# Side-chain replacements in a minibinder against a CoA-binding domain-containing protein

The target is a CoA-binding domain-containing protein from Synergistales.

Target sequence: MEWERIIKEYVCSPCKVAVLGATVETGKPVSGVLSYLKSREFVIYPVNPKYIGLKIFDLDFYSSIKGIPEAIDILLVFIGPKNQGFLLDELKQIAYKPIIWFQPGAQNPQLEEKLKELGYDVVSGECIMAVHSTNCR

Starting minibinder sequence: GVEELREFLREKGFSEDTIDLLVDFYERYAGRNLTVEEFIIIIEELLEWQDEEQIYEYFKRKKEQAERLQ

Folding the sequences together gives this model.
């Protein structure tokens, strides 16, 4: 899928976003990005098994992608590449293919290449908040 | 305002060239949709993983992309 189409259809048209690496700490950058997207009508699913039973901005945490009760459109990856070893296996457990969006610092060239080969749309090294704020109304 | 953004960037140790790029980007492209505080969130995210040169190149590329889409 072309970048301009991703921007128009999935960034400028609020959609369902899982945030892998979300935290309960409101002062962390991931929390600021999450809050920004929520305020712009995105539907947000925080994912971090460490925080099950806790909330950020009144949102419950999920332990996994497959535990989310509906299909998501974008998987935002905020965890570093050394912590991504589980991701491919977990994506194989769902029946649909979200856009896999690697935030700046989360890039993983080997995994990204494998995901593209499996038919995923991959965004690498882009900040979704920066993209939204500069390209959308 | 913009002076608060410049102060933040100087405190983080950015060169004046990078500060000028970031302030220009904010004023021309991001500030229509973001407060200064929200833009600082983006900068702080980048600083967790990237040095000044990488941040400079990121916003240079974003500026070029934004100009192409307009």
């Amino acid at each position: 899928m072309e970048w301009e189409r991703i921007i128009k259809e999935y960034v400028c048209s609020p959609c369902k976003v899982a945030v892998l690496g979300a935290t309960v700490e409101t002062g962390k950058p991931v929390s600021g990005v999450l809050s920004y997207l929520k305020s712009r009508e995105f539907v947000i699913y925080p994912v971090n098994p460490k925080y099950i039973g806790l909330k950020i901005f009144d949102l419950d945490f999920y332990s996994s992608i497959k535990g989310i009760p509906e299909a998501i459109d974008i998987l935002l990856v905020f965890i570093g590449p050394k912590n991504q070893g589980f991701l491919l296996d977990e994506l194989k457990q769902i029946a649909y293919k979200p856009i896999i969006w690697f935030q700046p610092g989360a890039q993983n060239p080997q995994l990204e290449e494998k995901l593209k080969e499996l038919g995923y749309d991959v965004v690498s090294g882009e900040c979704i908040m920066a993209v939204h704020s500069t390209n959308c109304r | 305002g913009v002076e608060e953004l410049r102060e933040f960037l100087r405190e983080k140790g950015f060169s004046e060239d990078t500060i000028d790029l970031l302030v220009d980007f904010y004023e021309r492209y991001a500030g229509r949709n973001l407060t200064v505080e929200e833009f600082i969130i983006i900068i702080e995210e980048l600083l967790e993983w990237q040095d000044e040169e990488q941040i400079y190149e990121y916003f240079k590329r974003k500026k070029e992309q934004a100009e192409r889409l307009q």

All structures and changes in binding described here are computed predictions, and none has been measured.

## Step 1: L69->A

Binder L69, near the end of helix 4, only grazes target E4 and N135. Replacing it with alanine moves predicted binding in neither direction to any clear degree, and the starting design remains the baseline. A69 has no lasting contact with the target, which suggests that the leucine contributes little there.

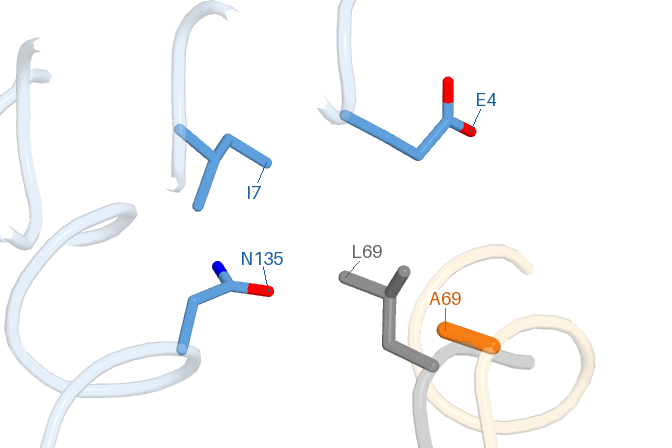
L69->A, with the old side chain in gray, the new one in orange, and target E4, I7 and N135 in blue. Only one of the repeated predictions is pictured each time, with dashes for its possible hydrogen bonds; the text goes by what most predictions agree on, which may be fewer bonds.

## Step 2: Y29->N

Binder Y29, in helix 2, brushes target S133 and T134. The replacement with asparagine is predicted to spare affinity, and the baseline stays as it is. N29 touches the same two residues just as lightly, so the aromatic ring appears dispensable.

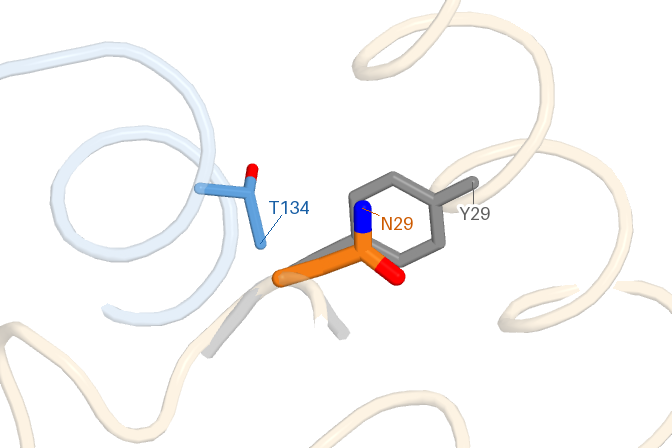
Y29->N beside target T134.

## Step 3: L34->Y

Binder L34, in the loop before helix 3, rests against target Y36 and S133. With tyrosine in its place, predicted affinity is diminished relative to the baseline, and leucine stays. The variant cannot be placed on the target with confidence, so its contacts are uncertain. One possibility is that a large ring with a polar tip fits poorly in the space that leucine occupies.

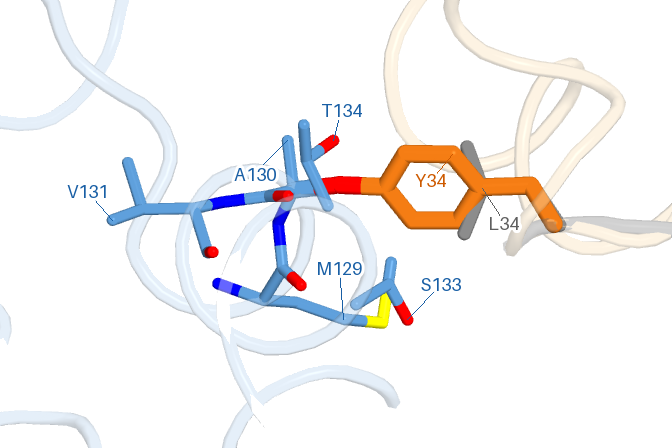
L34->Y, with the old binder laid onto the new pose, near target M129, A130, S133 and T134.

## Step 4: A30->F

Binder A30, in helix 2, scarcely reaches target S133 and T134. Phenylalanine at this position moves predicted binding upward, and the replacement enters the baseline.

F30 lies against target A130 and T134. Elsewhere, binder F25 loses its contact with target T134, while binder L69 settles against target E4. The ring probably spans a gap that alanine leaves open, covering the methyl groups of two small side chains on the target helix.

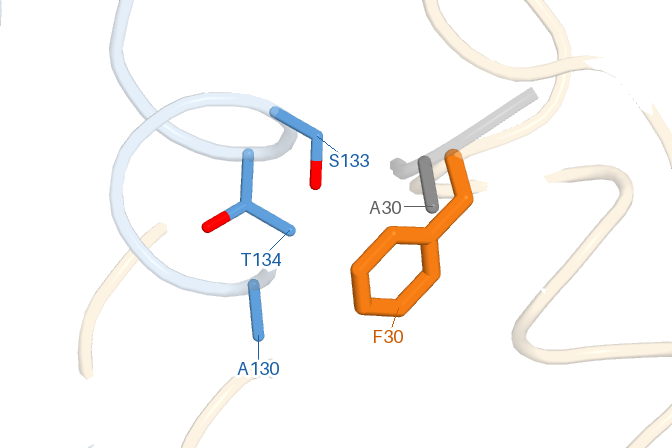
A30->F facing target A130, S133 and T134.

## Step 5: W49->T

Binder W49, in helix 3, covers target P104 and G105 and forms a hydrogen bond to the backbone of P104. The replacement with threonine boosts predicted affinity and is carried forward.

T49 keeps only the contact with target G105, and binder E45 comes away from target C127. These losses do not explain the gain, although a compact side chain may be easier to accommodate against this target loop than a bulky indole.

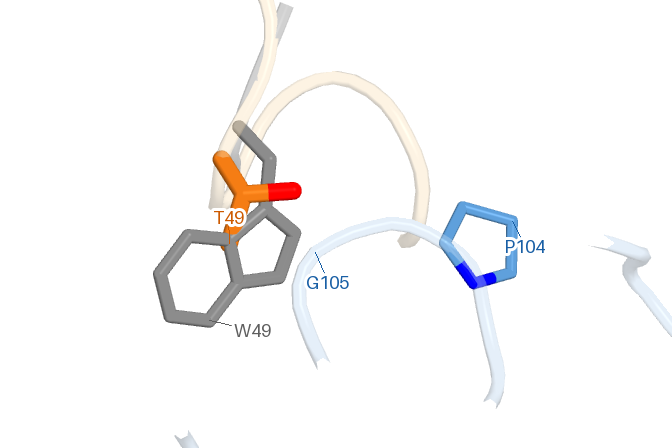
W49->T next to target P104 and G105.

## Step 6: I41->M

Binder I41, in helix 3, sits against target G32 and M129. With methionine here, predicted affinity falls far below that of the baseline, which keeps isoleucine. No reliable bound arrangement emerges for the variant. Since both residues are hydrophobic, shape is the likely issue: the longer, more flexible methionine may not reproduce the fit of a compact, branched side chain.

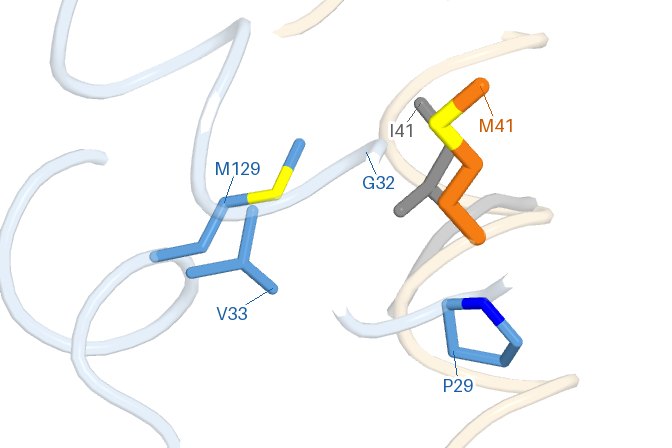
I41->M among target P29, G32, V33 and M129.

## Step 7: F25->V

Binder F25, in helix 2, has had no stable target contact since F30 was introduced. Changing it to valine sends predicted binding sharply upward, and this design becomes the baseline.

V25 also lacks a stable target contact, so the interface offers no direct explanation. A smaller residue may relieve crowding near binder F30 or let the binder's helices settle together more favorably.

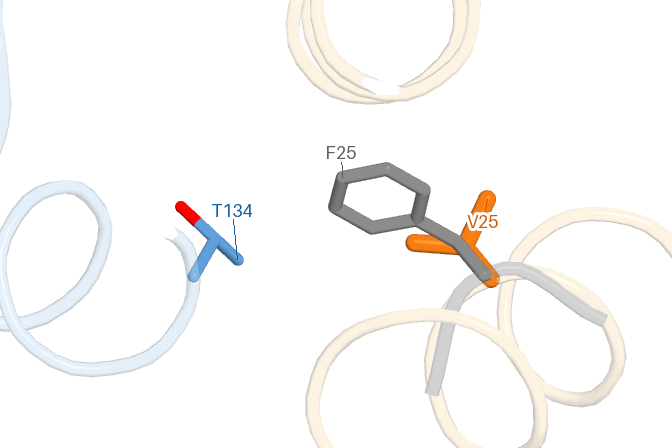
F25->V shown with target T134.

## Step 8: L34->E/E45->L/E48->N

Binder L34 contacts target Y36 and S133 from the loop. In helix 3, E45 forms a hydrogen bond to target Q103, and E48 leans on target P29. Together, the replacements with glutamate, leucine and asparagine severely compromise predicted affinity, and none is kept.

The position of this variant on the target is too uncertain to assign contacts. Burying a charge where L34 sat could be costly, but the effects of the three replacements cannot be separated.

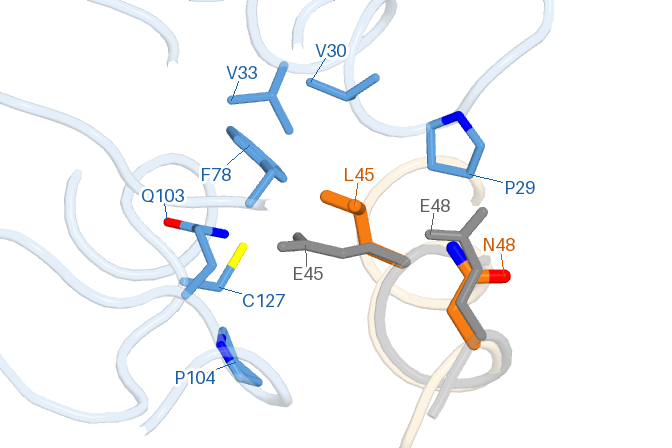
E45->L/E48->N with surrounding target residues, including P29, F78, Q103, P104 and C127.

## Step 9: E45->M

Binder E45, the hydrogen-bond partner of target Q103, now changes alone, to methionine. Predicted affinity is retained at about the level of the baseline, which is left unchanged.

M45 nestles among target P29, F78, P104 and C127, a largely nonpolar group. Binder N33, L34 and I41 gain contacts with target T134, A130 and P29, respectively. However, binder F30 leaves target A130 and T134, and binder N33 loses its backbone hydrogen bond to target R40. The gains and losses plausibly cancel.

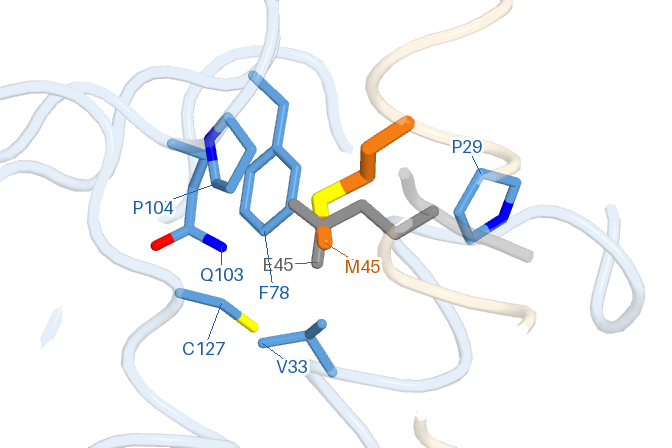
E45->M amid target P29, F78, Q103, P104 and C127.

## Step 10: E38->Q/E45->M/Q65->E

In binder helix 3, E38 contacts target M129 and E45 bonds to target Q103, while Q65 in helix 4 has no regular target partner. With glutamine, methionine and glutamate at these respective positions, predicted binding moves upward, and all three join the baseline.

The binder shifts on the target. Q38 still meets target M129, M45 lies among target P29, F78, P104 and C127, and E65 comes close to the like charge of target E126. Binder N33 trades its backbone hydrogen bond to target R40 for one to S133 and also contacts T134. Binder L34 reaches target A130, while binder F30 withdraws from target A130 and T134.

Because M45 alone makes little difference, the gain seems to need at least one of the other replacements. Removing a charge beside target M129 could help, but no single replacement can be credited.

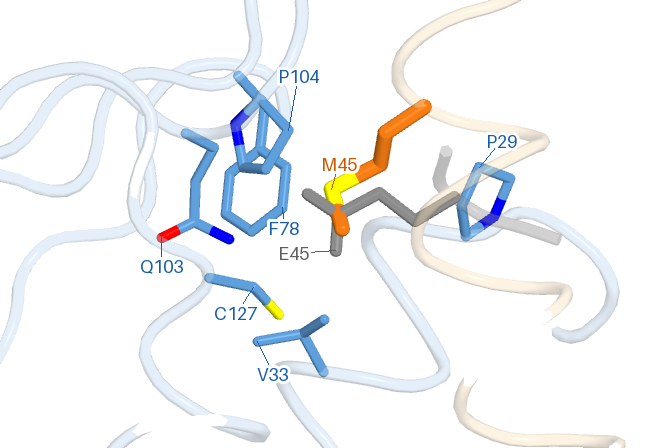
The E45->M component of this step, with target P29, F78, Q103, P104 and C127.

## Step 11: M45->I

Binder M45 contacts target P29, F78, P104 and C127. The replacement with isoleucine compromises predicted affinity, so methionine remains.

I45 keeps the other partners but misses target C127. Binder I42 and T49 also lose their contacts with target P104 and G105, respectively, although binder Q50 now meets G105. The shorter, branched side chain probably cannot reach as far into the site, and may unsettle its neighbors.

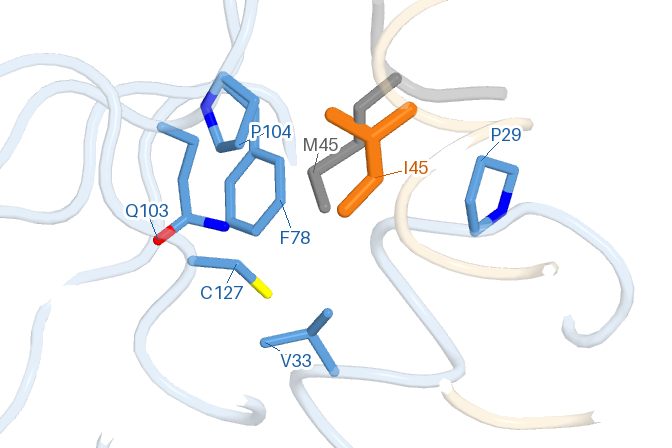
M45->I with target P29, F78, P104 and C127 around it.

## Step 12: E16->Q/G31->M/R32->E

Binder E16 in helix 2 and G31 and R32 in the following loop make no persistent target contact. After their replacement with glutamine, methionine and glutamate, predicted affinity is roughly retained, and the baseline stands. The new residues do not engage the target either, which probably explains the tolerance of altered size and charge.

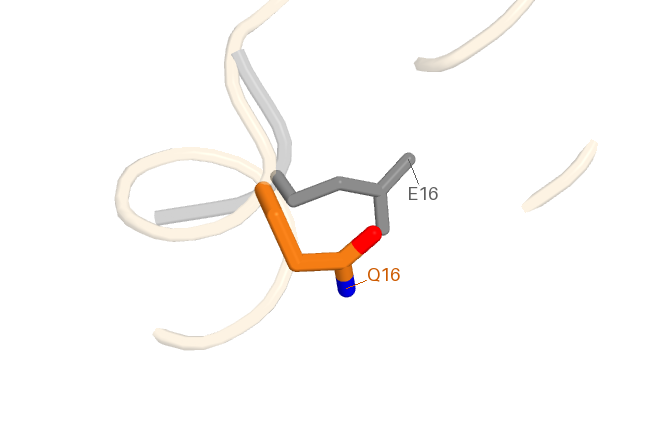
E16->Q, with no target residue close enough to be drawn.

## Step 13: Q38->I/E44->L/Q50->S

In binder helix 3, Q38 rests on target M129 and E44 on target P29, while Q50 in the next loop skims target G105 and Q107. Changing them to isoleucine, leucine and serine moves predicted binding downward, and the set is dropped.

I38 contacts target M129 and A130, but L44 only grazes target P29, as S50 does target G105. Binder L34 and E48 gain contacts with target T134 and P29, respectively, and binder M45 exchanges target C127 for Q103. That loss of C127 recalls step 11 and may contribute, though the responsible replacement is unknown.

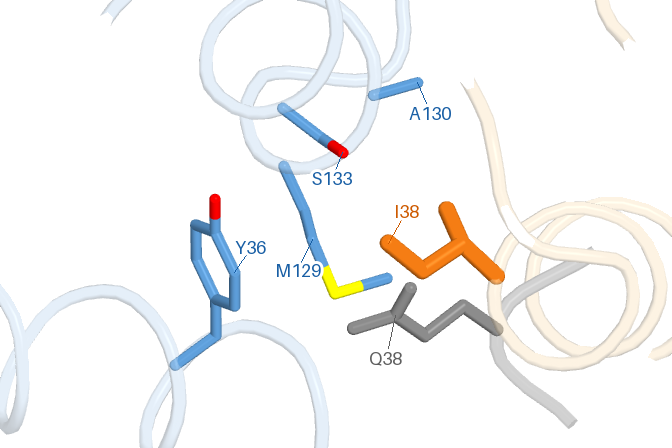
Q38->I near target Y36, M129, A130 and S133.

## Step 14: F30->N/E44->G/E48->L

Binder F30 now only brushes target A130, while binder E44 rests on target P29 and E48 touches that proline lightly. The replacements with asparagine, glycine and leucine together compromise predicted affinity and are not adopted.

N30 and G44 make only marginal contact with target T134 and P29, respectively, and L48 has no steady partner. Glycine removes a contacting side chain and tends to destabilize helices, which offers one explanation, but the other two replacements may matter as well.

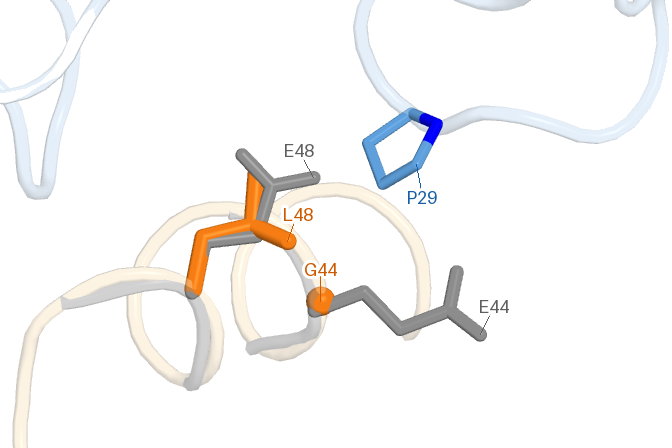
E44->G/E48->L beside target P29.

## Step 15: R32->E

Binder R32, a loop residue with no lasting target contact, changes to glutamate on its own. Predicted affinity stays near that of the baseline, which keeps arginine. E32 likewise finds no target partner, and in agreement with step 12, the sign of the charge here seems unimportant.

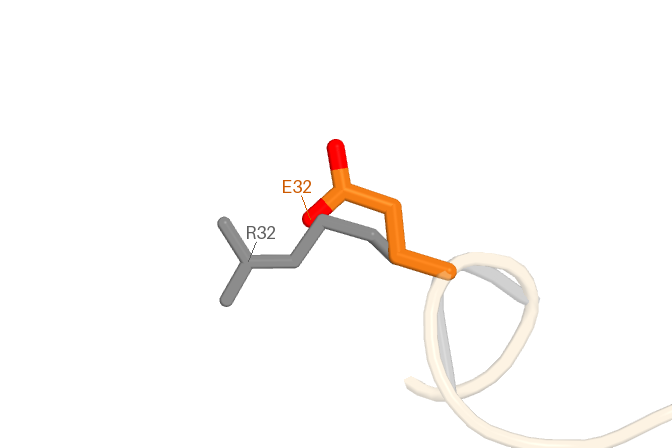
R32->E, with no target residue near enough to appear.

## Step 16: Y58->Q

Binder Y58, in helix 4, lies against target P104 and forms a hydrogen bond to the backbone of target G125. Glutamine takes predicted binding downward, and tyrosine is kept.

Q58 merely grazes target Q107. Binder I42 loses target P104, and target E126 no longer forms a salt bridge with binder K62 or lies close to binder E65. Glutamine can form hydrogen bonds, but it probably lacks the reach and broad nonpolar face with which tyrosine holds this region in place.

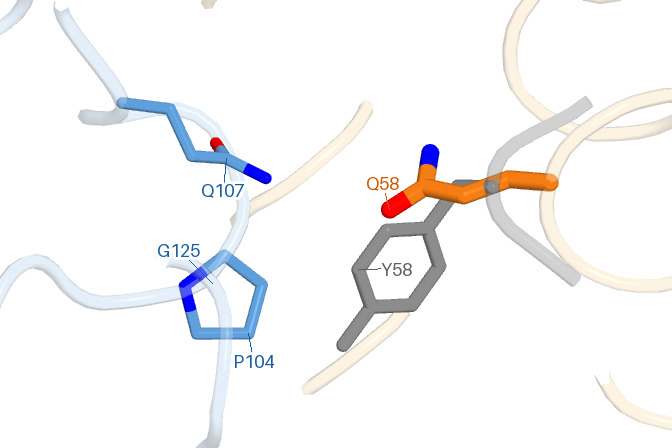
Y58->Q with target P104, Q107 and G125.

## Step 17: G31->M

Binder G31 lies in the loop after helix 2, without a stable target contact. The replacement with methionine is expected to spare affinity, and the baseline is unaltered. M31 does not settle on the target, so its added nonpolar surface apparently goes unused.

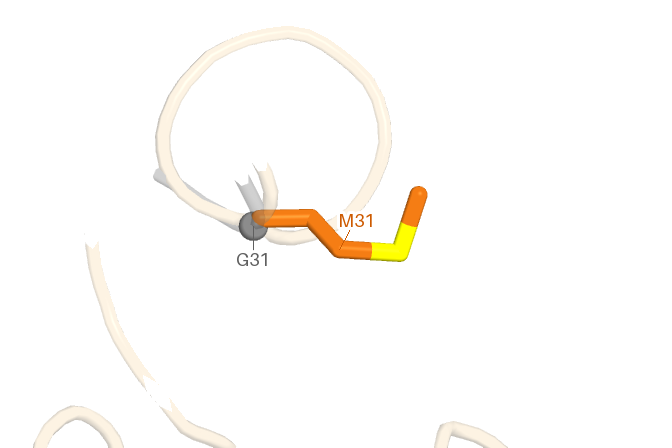
G31->M, with no target residue within drawing range.

## Step 18: I41->A

In the present baseline, binder I41 contacts target P29 and M129. With alanine instead, predicted affinity is diminished, and isoleucine again stays.

A41 has no sustained target contact, and the binder shifts. Binder F30 returns to target A130 and T134, and binder L34 leaves A130. Binder N33 regains its backbone hydrogen bond to target R40 while giving up S133 and T134. Taken with step 6, this suggests a site that needs both the bulk and the shape of isoleucine.

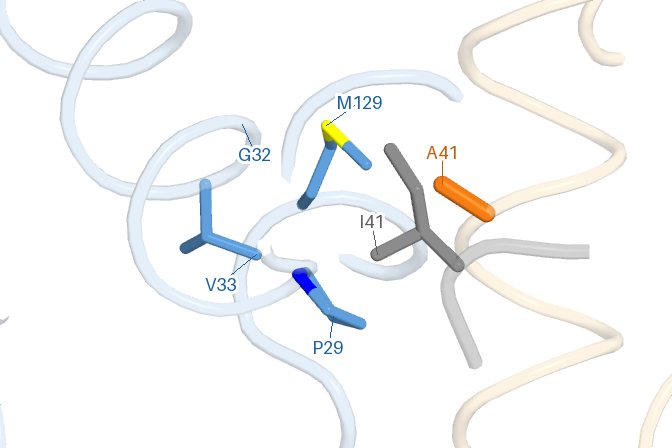
I41->A among target P29, G32, V33 and M129.

## Step 19: K62->Y

Binder K62, in helix 4, forms a salt bridge with target E126. Tyrosine at this position moves predicted binding downward, and the baseline keeps lysine.

Y62 lies against target A130 and T134, and the binder shifts, with the same changes at F30, N33 and L34 as in step 18. The new aromatic contacts apparently do not make up for the lost charge pair and the rearranged loop contacts.

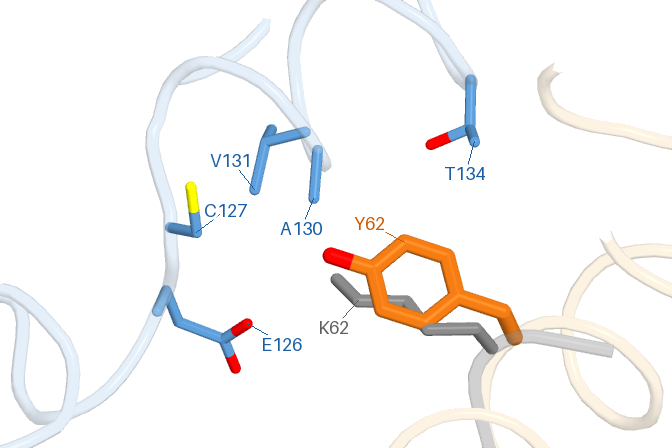
K62->Y, with the old binder laid onto the new pose, near target E126, C127, A130 and T134.

## The resulting design

The best design overall is the baseline established in step 10. It carries F25->V/A30->F/E38->Q/E45->M/W49->T/Q65->E and is predicted to bind far better than the starting design, through an interface modelled with confidence.

Final sequence: GVEELREFLREKGFSEDTIDLLVDVYERYFGRNLTVEQFIIIIEMLLETQDEEQIYEYFKRKKEEAERLQ

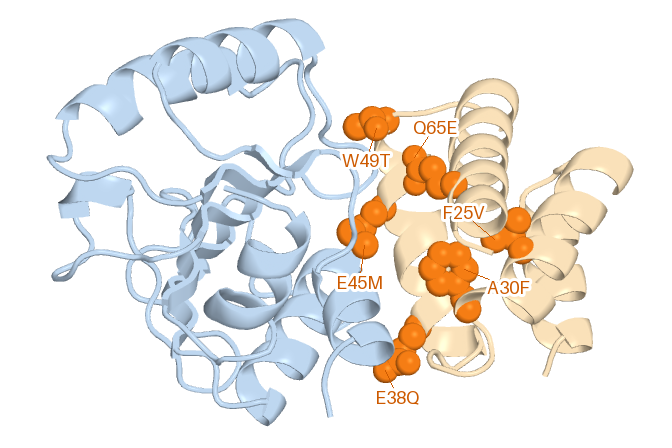
The whole final complex, with the target in pale blue, the binder in pale orange, and side chains that differ from the start as orange spheres.

## What this target wants from a binder

The predictions favor a closely fitted, largely nonpolar face on binder helix 3. Isoleucine at 41 meets target P29 and M129, while binder I42 and L46 cover target P104, although neither was varied. At 45, methionine reaches target P29, F78, P104 and C127 and is preferred to isoleucine, but it surpasses glutamate only in the design that also carries Q38 and E65. At 49, a small threonine against target G105 is preferred to tryptophan.

On either side of this helix, the predictions favor preserving specific partners. Helix 4 supplies tyrosine at 58 for target P104 and the G125 backbone, and a positive charge at 62 for target E126. The binder loop supplies N33 and leucine at 34 for the target helix bearing A130, S133 and T134. Valine at 25 brings a large predicted gain without steady target contact, and phenylalanine at 30 helps when introduced, although its contacts later fade.

The replacements to avoid, on these predictions, are methionine or alanine at 41, tyrosine at 34 or 62, isoleucine at 45 and glutamine at 58. Glutamate at 34 and the loss of E44 are also suspect, though seen only in combinations. Binder positions 16, 29, 31, 32 and 69 tolerate the replacements tried but offer no predicted gain.